An arginine on a loop of this bacterial DsrE family protein offers a binder several holds at once: a positive charge, a long flank and an accessible backbone. The binder here is a nanobody, numbered sequentially along its chain rather than by an antibody scheme.

Target sequence: MMFTRLYIGENDDLGKASFRDIIVTLSESELVPRTLVFWNNAVKACVEGSPLLATINKIERLGVRVLVAGHALDKLNLKAEMRAGKLANHFDLLDAISQVQKVVTF

Starting nanobody: QVQLQESGGGLVQAGGSLRLSCAASGTTFSIDSYGWYRQAPGKEREFVATIRDDGSTLYADSVKGRFTISRDNAKNTVYLQMNSLKPEDTAVYYCAVRLALYFSRGYWGQGTQVTVSS

Structure prediction before any mutation:
């Protein structure tokens, strides 16, 4: 499962709420993805100040592999601010994507 | 159907050690991750440690440096070495596994009691 933005659908109150709600739901779900990827602007969910940090850490404690795109953090000047998940380069991300039969992207 | 068999719990004096084991059976899928969780009386179940198929580990802050999670893939078994035990470590300890599937459920053991007396 991959997120590239901090909203689902439109960049409005509904889309932002939907993004937060699905992350909270994953942390409480019986059925979870093997790997969760935060890429592009979605890496902001994993940095200092994010209201989702505790929720993402909880997902990781469920045994989910949480990857955060290092190149995106660098471009956004947020690499030092990462607080949740594991830093991943483009080869790590490609490897994670290639190991699954299906990638769901938001 | 995944089945989990836990062992190694018991009564121990503070400062002592225990080693928990959990063997998984009843699946042809590889095990992606193992976890240990614990629940003390009147409290919610809390995270203790996880280990993934690549050997990477994660620990709760309360157990770092005292507990070590390890796995033996040939035996489909996870271990928790618990050192420098404290009375606050008293709980029922549960193992959990996730299979190497795109989406997976956690399968849970029945739990084993660990009691640490002062």
């Amino acid at each position: 499962m991959m997120f590239t933005r901090l909203y689902i659908g439109e960049n409005d109150d509904l889309g932002k709420a939907s993004f937060r709600d699905i992350i909270v739901t994953l942390s409480e779900s019986e059925l979870v993805p093997r790997t969760l990827v935060f890429w592009n602007n979605a890496v902001k969910a994993c940095v200092e100040g994010s209201p989702l940090l505790a929720t993402i850490n909880k997902i990781e404690r469920l045994g989910v592999r949480v990857l955060v795109a290092g190149h995106a953090l660098d471009k956004l000047n947020l690499k030092a601010e990462m607080r949740a998940g594991k830093l991943a380069n483009h080869f790590d991300l490609l490897d994670a994507i290639s190991q699954v039969q299906k990638v769901v992207t938001f | 159907q995944v089945q989990l068999q836990e062992s190694g719990g018991g009564l121990v004096q503070a400062g002592g050690s225990l080693r928990l084991s959990c063997a998984a059976s009843g699946t042809t899928f590889s095990i992606d991750s193992y976890g240990w969780y614990r629940q003390a009386p009147g409290k919610e179940r809390e995270f203790v440690a996880t280990i993934r198929d690549d050997g990477s580990t994660l620990y709760a802050d309360s157990v770092k440096g005292r507990f070590t999670i390890s796995r033996d893939n040939a035996k489909n078994t996870v271990y928790l070495q618990m050192n420098s035990l404290k009375p606050e470590d008293t709980a029922v300890y549960y193992c959990a596994v996730r299979l190497a599937l795109y989406f997976s459920r956690g399968y849970w053991g029945q739990g084993t009691q660990v009691t640490v007396s002062s």

All structures are computed, as is every verdict on whether binding rises, falls or holds; nothing is measured.

Initially, the nanobody's CDR3 runs along the target's loop from Glu30 to that arginine, Arg34. CDR2 and the framework meet the target's Glu60 to Arg65, where a helix leads into a strand. Every substitution is in the nanobody, and each design is compared with the reference, the best design up to that point.

## Design 1: positions 52 and 103

With aspartate in place of Arg52 and glutamine in place of Phe103, the modelled interaction gets weaker. No reliable pose emerges. In the reference, Arg52 in CDR2 hydrogen-bonds to the target's Gly63 backbone and lies against Arg65, despite their shared charge. Phe103 in CDR3 covers the target's Met1, Leu31, Val32 and Pro33, a nonpolar patch that probably suits glutamine poorly. Either substitution could be responsible.

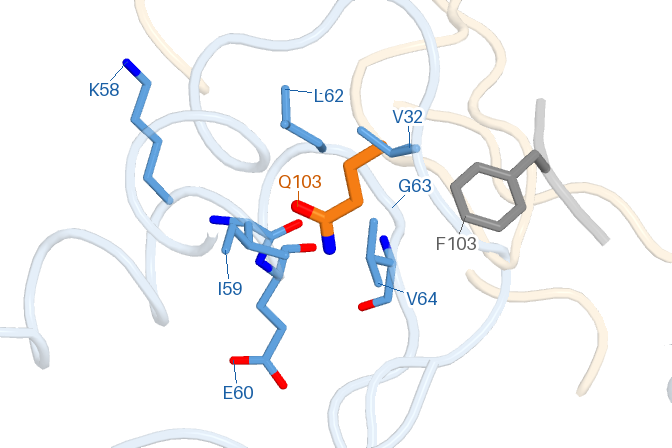
Glutamine in place of Phe103, overlaid on the reference pose near the target's Val32, Leu62 and Gly63, with the old side chain gray, the new one orange and target residues blue. Throughout, dashed lines are the polar contacts of just the one model drawn; only those that persist from model to model count as bonds in the text.

## Design 2: positions 52 and 102

Glutamate in place of Arg52 and isoleucine in place of Tyr102 weaken the modelled interaction. The nanobody's placement is uncertain. Tyr102 in CDR3 normally pairs its backbone with the target's Arg34, rests on Val100 and Lys102, and hydrogen-bonds to the backbone of Lys102 and Val104. Isoleucine has no polar tip, but its effect cannot be separated from the charge reversal.

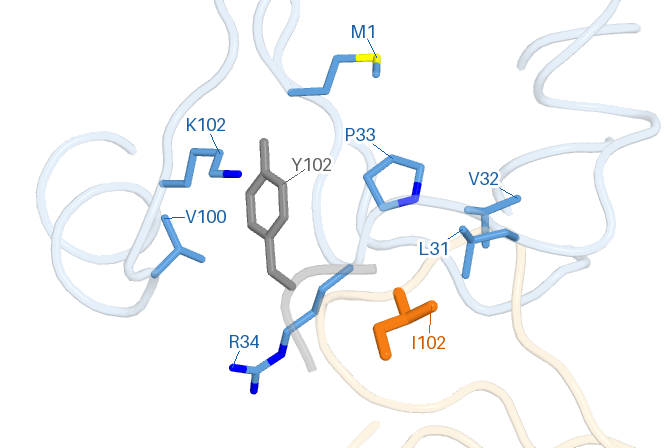
Isoleucine in place of Tyr102, overlaid on the reference pose beside the target's Arg34, Val100 and Lys102.

## Design 3: positions 32 and 102

Threonine in place of Asp32, together with glutamate in place of Tyr102, makes the modelled interaction stronger. Thr32 in CDR1 still touches the target's Arg34, without aspartate's salt bridge. Glu102 keeps the backbone pairing and the contact with the target's Val100, and now meets Gln101, hydrogen-bonding to its backbone. The nanobody's Ser33 also reaches the target's Gly63, and its Asp54 forms a salt bridge with Lys86. Credit cannot be divided, and both substitutions enter the reference.

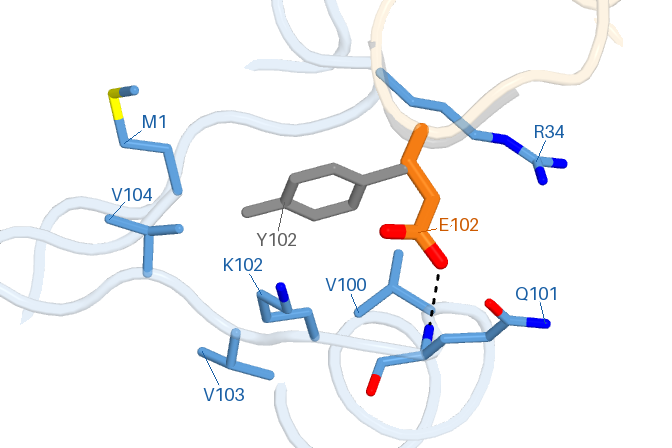
Glutamate in place of Tyr102, with the target's Arg34, Val100, Gln101 and Lys102.

## Design 4: positions 98 and 103

Given glycine in place of Arg98 and tryptophan in place of Phe103, the modelled interaction becomes much weaker. The pose is unresolved. Glycine removes a CDR3 side chain that lies across the target's Val32 and Leu62, while tryptophan may be too bulky for the nonpolar patch.

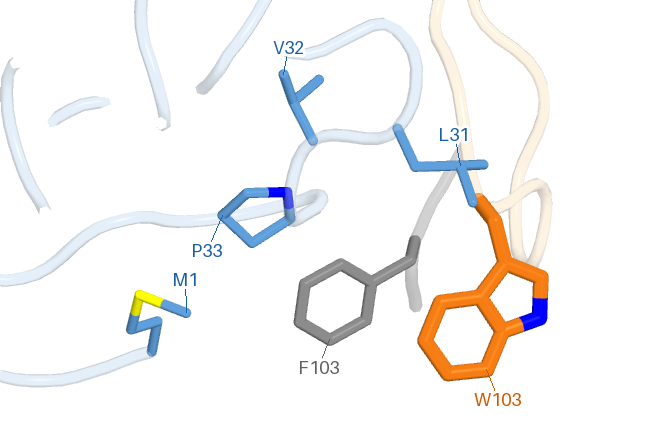
Tryptophan in place of Phe103, overlaid on the reference pose by the target's Met1, Leu31, Val32 and Pro33.

## Design 5: positions 32 and 103

This design carries glutamine in place of Thr32 and valine in place of Phe103, and the modelled interaction weakens sharply. It yields no trustworthy complex. Valine is nonpolar but may be too short to span the patch; the longer glutamine beside the target's Arg34 could also contribute.

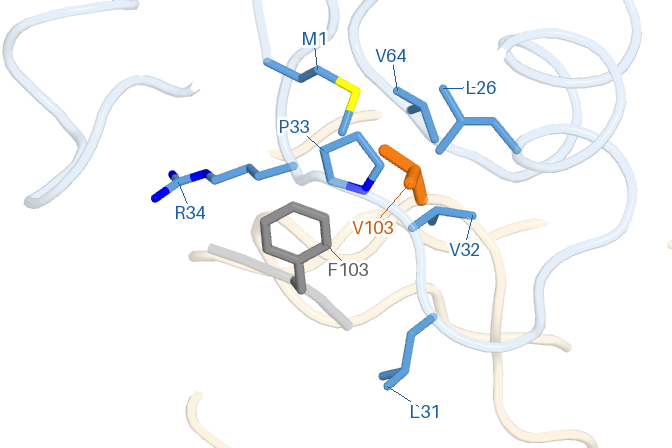
Valine in place of Phe103, overlaid on the reference pose near the target's Met1, Val32 and Pro33.

## Design 6: positions 52 and 102

Asparagine in place of Arg52 and aspartate in place of Glu102 leave the modelled interaction far weaker. Docking is uncertain. Both side chains shorten, so one may fall short of the target's Arg65, or the other of its Val100 and Gln101. Preserving the charge at position 102 is not enough in this combination.

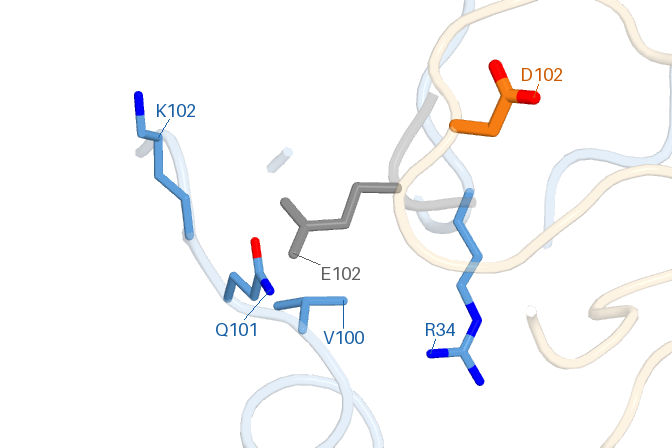
Aspartate in place of Glu102, with the target's Arg34, Val100, Gln101 and Lys102.

## Design 7: position 106

With leucine in place of Gly106, the modelled interaction gets much stronger. Glycine at this CDR3 position only grazes the target's Glu30, whereas leucine settles against Leu62 in the helix. Burying nonpolar surface there plausibly outweighs the packing lost between the nanobody's Arg98 and the target's Val32 and Leu62, and between Thr32 and the target's Arg34. This design becomes the reference.

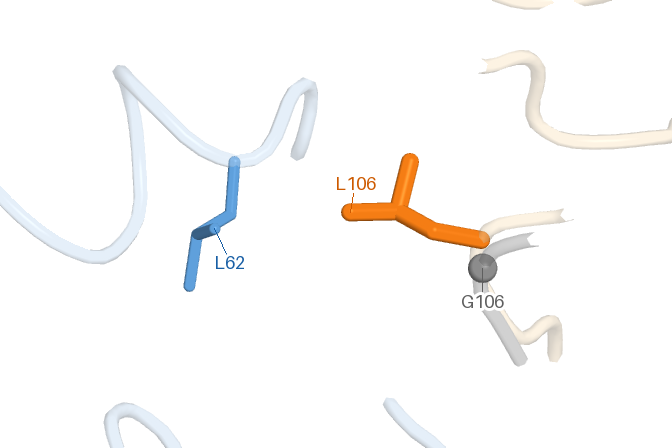
Leucine in place of Gly106, beside the target's Leu62.

## Design 8: position 101

Tryptophan in place of Leu101 greatly weakens the modelled interaction. No dependable pose remains. The leucine scarcely reaches the target's Arg34, so contacts do not explain the loss; the large ring might disturb the shape of CDR3.

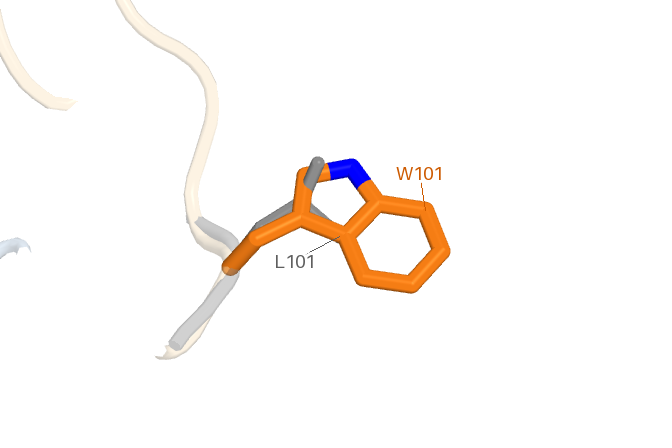
Tryptophan in place of Leu101, with no target residue close enough to draw.

## Design 9: position 104

With alanine in place of Ser104, the modelled interaction is weaker. This CDR3 residue keeps its backbone hydrogen bond to the target's Val32. Elsewhere, Arg52 regains its bond to the target's Gly63 but nears the positive charge of Arg65. These shifts give no clear explanation; serine's hydroxyl may help support the loop.

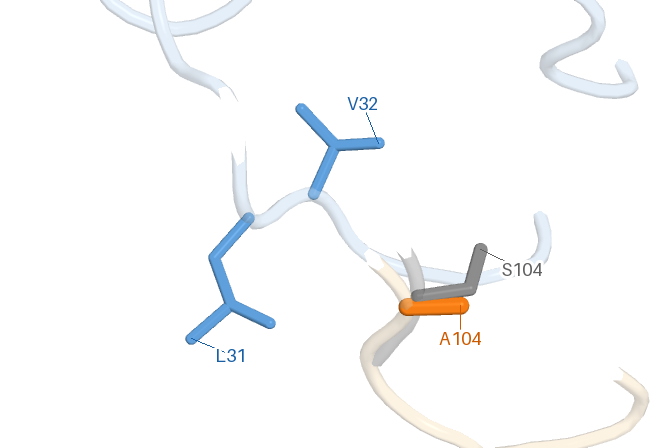
Alanine in place of Ser104, next to the target's Leu31 and Val32.

## Design 10: positions 56 and 58

Asparagine in place of Ser56 and phenylalanine in place of Leu58, both in CDR2, make the modelled interaction much weaker. Asparagine, like serine, hardly meets the target's Lys86. Phenylalanine keeps leucine's contact with the target's Glu60 but loses Arg61. The nanobody's Ser33, Tyr37 and Leu106 also lose their holds on the target's Gly63, Arg61 and Leu62, respectively, suggesting a shift along the helix.

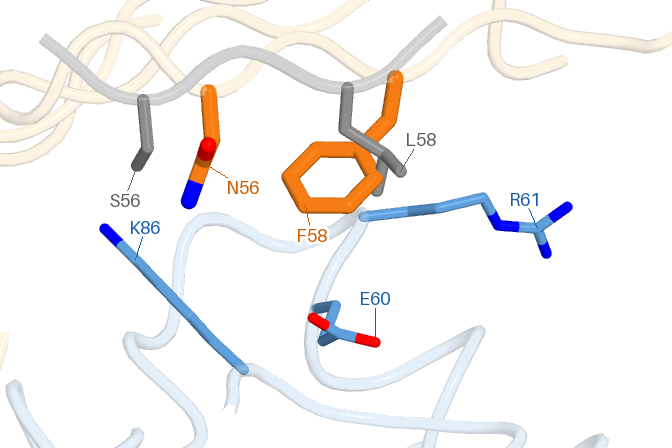
Phenylalanine in place of Leu58 and asparagine in place of Ser56, with the target's Glu60, Arg61 and Lys86.

## Design 11: position 52

Glutamate in place of Arg52, on its own, leaves the modelled interaction far weaker. The complex cannot be placed reliably. An acid might seem a natural partner for the target's Arg65, but arginine's long flank lying against it apparently matters more. That reading also fits the designs with aspartate or asparagine here.

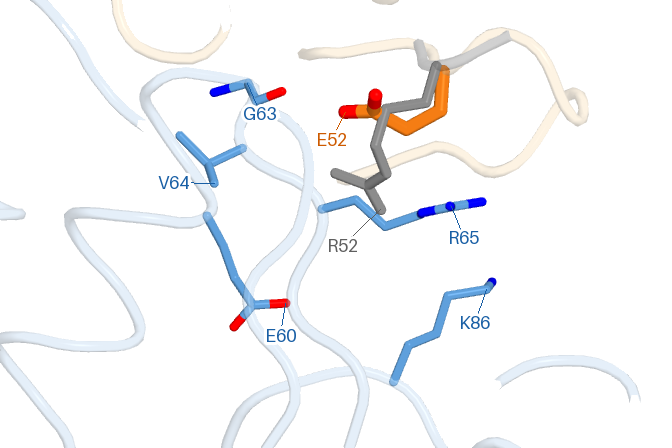
Glutamate in place of Arg52, overlaid on the reference pose near the target's Gly63, Arg65 and Lys86.

## Design 12: position 105

When the nanobody has glycine in place of Arg105, the modelled interaction weakens greatly. Arginine in CDR3 lies against the target's Glu30 and forms a salt bridge with it, while glycine merely brushes Glu30 and Leu31. Losing both packing and charge pairing is the likely cause.

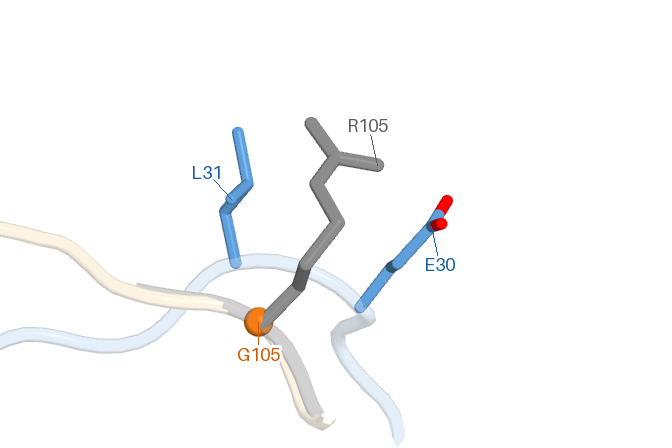
Glycine in place of Arg105, by the target's Glu30 and Leu31.

## Design 13: position 106

Isoleucine in place of Leu106 produces a much weaker modelled interaction. Contact with the target's Leu62 gives way to a backbone hydrogen bond with Glu30, and new contacts from the nanobody's Arg52 and Arg98 do not compensate. Isoleucine branches nearer the backbone, so shape seems to matter as well as hydrophobicity.

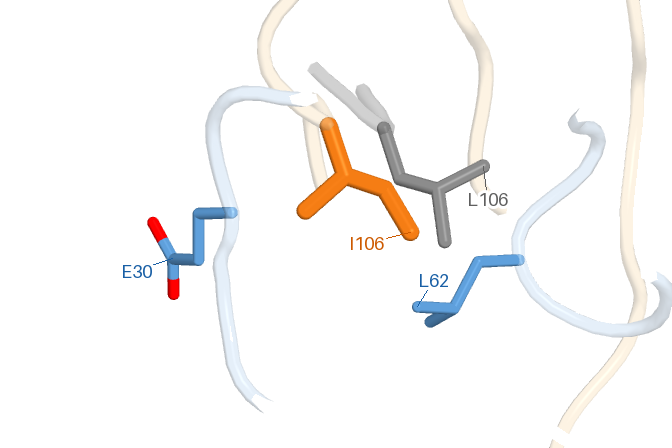
Isoleucine in place of Leu106, with the target's Glu30 and Leu62.

## Design 14: positions 58 and 102

With tryptophan in place of Leu58 and methionine in place of Glu102, the modelled interaction gets far weaker. Tryptophan still touches the target's Glu60 and Arg61. Methionine keeps the backbone pairing with the target's Arg34 but trades Val100 and Gln101 for Lys102. Despite some new packing, the nanobody's Ser33, Tyr37 and Leu106 lose the same contacts as in design 10, hinting that a ring at position 58 displaces it.

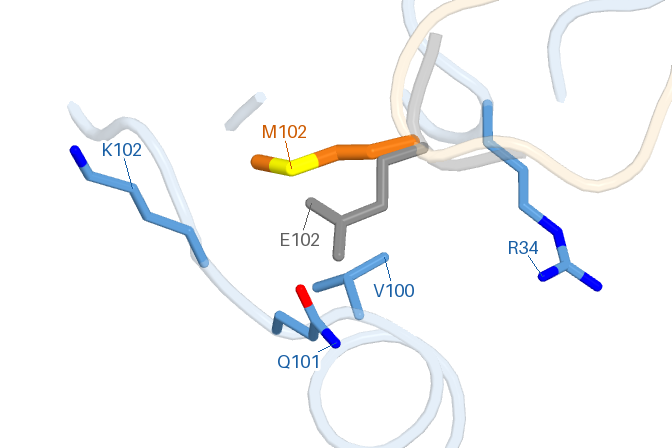
Methionine in place of Glu102, among the target's Arg34, Val100, Gln101 and Lys102.

## Design 15: positions 56 and 103

Aspartate in place of Ser56 and tyrosine in place of Phe103 strengthen the modelled interaction. Aspartate turns a marginal contact with the target's Lys86 into close packing and a salt bridge. Tyrosine covers the target's Leu31, Val32 and Pro33, as phenylalanine does. The salt bridge is a plausible source of the gain, though neither substitution is tested alone. Both join the reference.

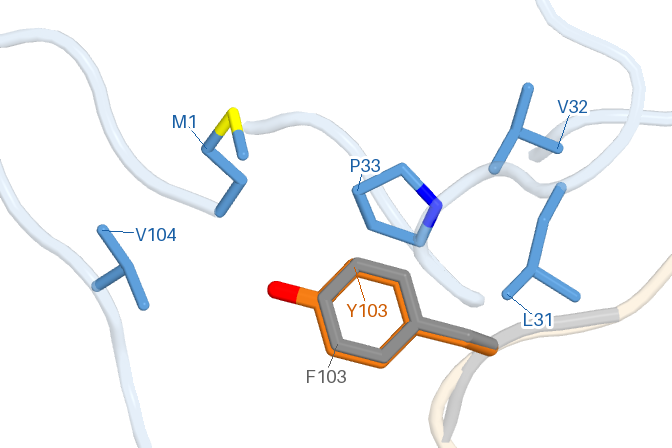
Tyrosine in place of Phe103, with the target's Met1, Leu31, Val32, Pro33 and Val104.

## Design 16: positions 32 and 103

Combining valine in place of Thr32 with proline in place of Tyr103 makes the modelled interaction far weaker. No convincing pose results. Thr32 is by now only loosely near the target's Arg34. Proline, which removes the aromatic ring and constrains the backbone, is the likelier but unproven cause.

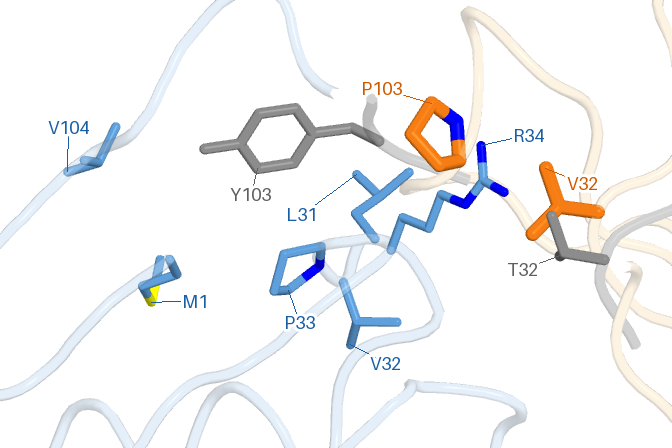
Proline in place of Tyr103 and valine in place of Thr32, near the target's Leu31, Val32, Pro33 and Arg34.

## Design 17: position 56

With glutamate in place of Asp56, the modelled interaction is essentially unchanged. The longer acid keeps the packing and salt bridge with the target's Lys86, though it approaches the negative Glu60. Either length appears to serve, and the reference retains aspartate.

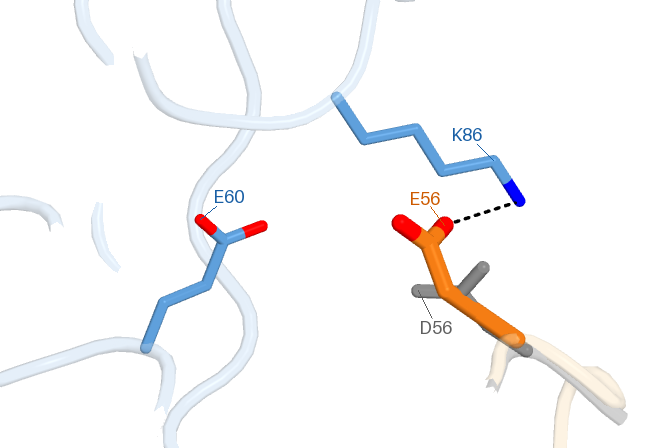
Glutamate in place of Asp56, with the target's Glu60 and Lys86.

## Design 18: positions 58 and 103

Phenylalanine in place of Leu58 and arginine in place of Tyr103 sharply weaken the modelled interaction. Phenylalanine keeps contact with the target's Glu60, but arginine only skims Leu31, Val32 and Pro33, probably a poor setting for a charge. As in the other designs with a ring at position 58, the nanobody's Leu106 leaves the target's Leu62. Both substitutions may contribute.

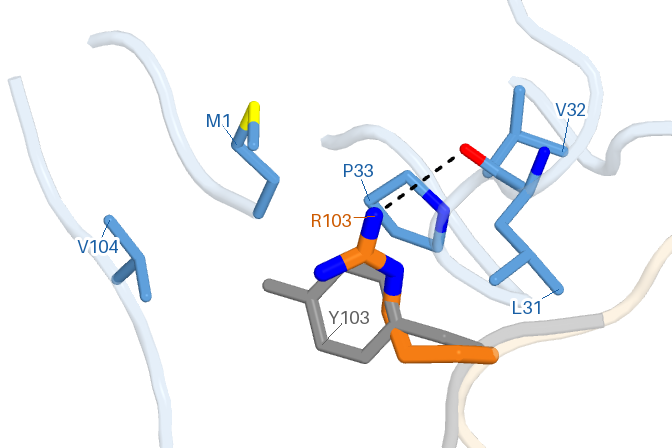
Arginine in place of Tyr103, by the target's Leu31, Val32 and Pro33.

## Design 19: position 104

For proline in place of Ser104, the modelled interaction is much weaker. The binding arrangement is uncertain. Proline lacks an amide hydrogen and restricts the chain, so it probably disrupts the backbone pairing with the target's Val32 that both serine and alanine maintain.

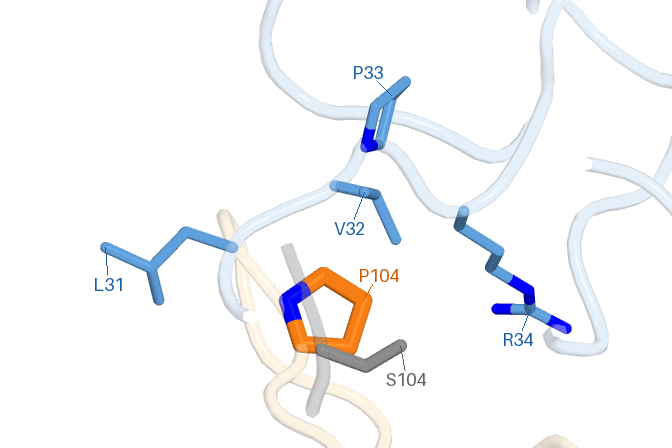
Proline in place of Ser104, alongside the target's Leu31, Val32, Pro33 and Arg34.

## What this target wants

Design 15 is the best overall, with a confidently predicted interface and a modelled interaction far stronger than at the start. It carries Thr32, Asp56, Glu102, Tyr103 and Leu106.

Final nanobody: QVQLQESGGGLVQAGGSLRLSCAASGTTFSITSYGWYRQAPGKEREFVATIRDDGDTLYADSVKGRFTISRDNAKNTVYLQMNSLKPEDTAVYYCAVRLALEYSRLYWGQGTQVTVSS

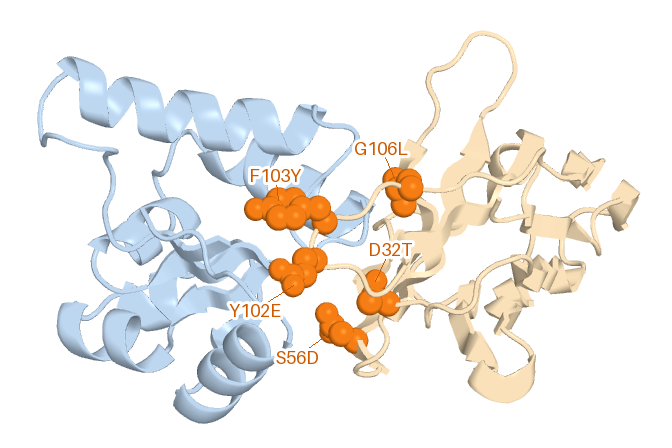
The whole final complex, with the target pale blue, the nanobody pale orange and side chains that differ from the start as orange spheres.

The predictions favor a CDR3 whose backbone pairs with the target's Arg34 and Val32 through binder positions 102 and 104, preferably with serine at 104. The clearest single gain is leucine at 106 against the target's Leu62. Arginine is favored at 105, opposite the target's Glu30, and at 52, along its Arg65.

Paired substitutions support, less firmly, glutamate at 102 by the target's Val100 and Gln101, phenylalanine or tyrosine at 103 over its Leu31 to Pro33, and an acid at 56 facing its Lys86. The best model also retains Tyr37 and Phe47 against the target's Arg61, and Arg98 bonded to its Leu62 backbone.

The predictions disfavor glutamate at binder position 52, tryptophan at 101, proline or alanine at 104, glycine at 105 and isoleucine at 106. Aromatic rings at 58, and anything tried at 103 other than phenylalanine or tyrosine, also look unpromising, though these appear only alongside other substitutions.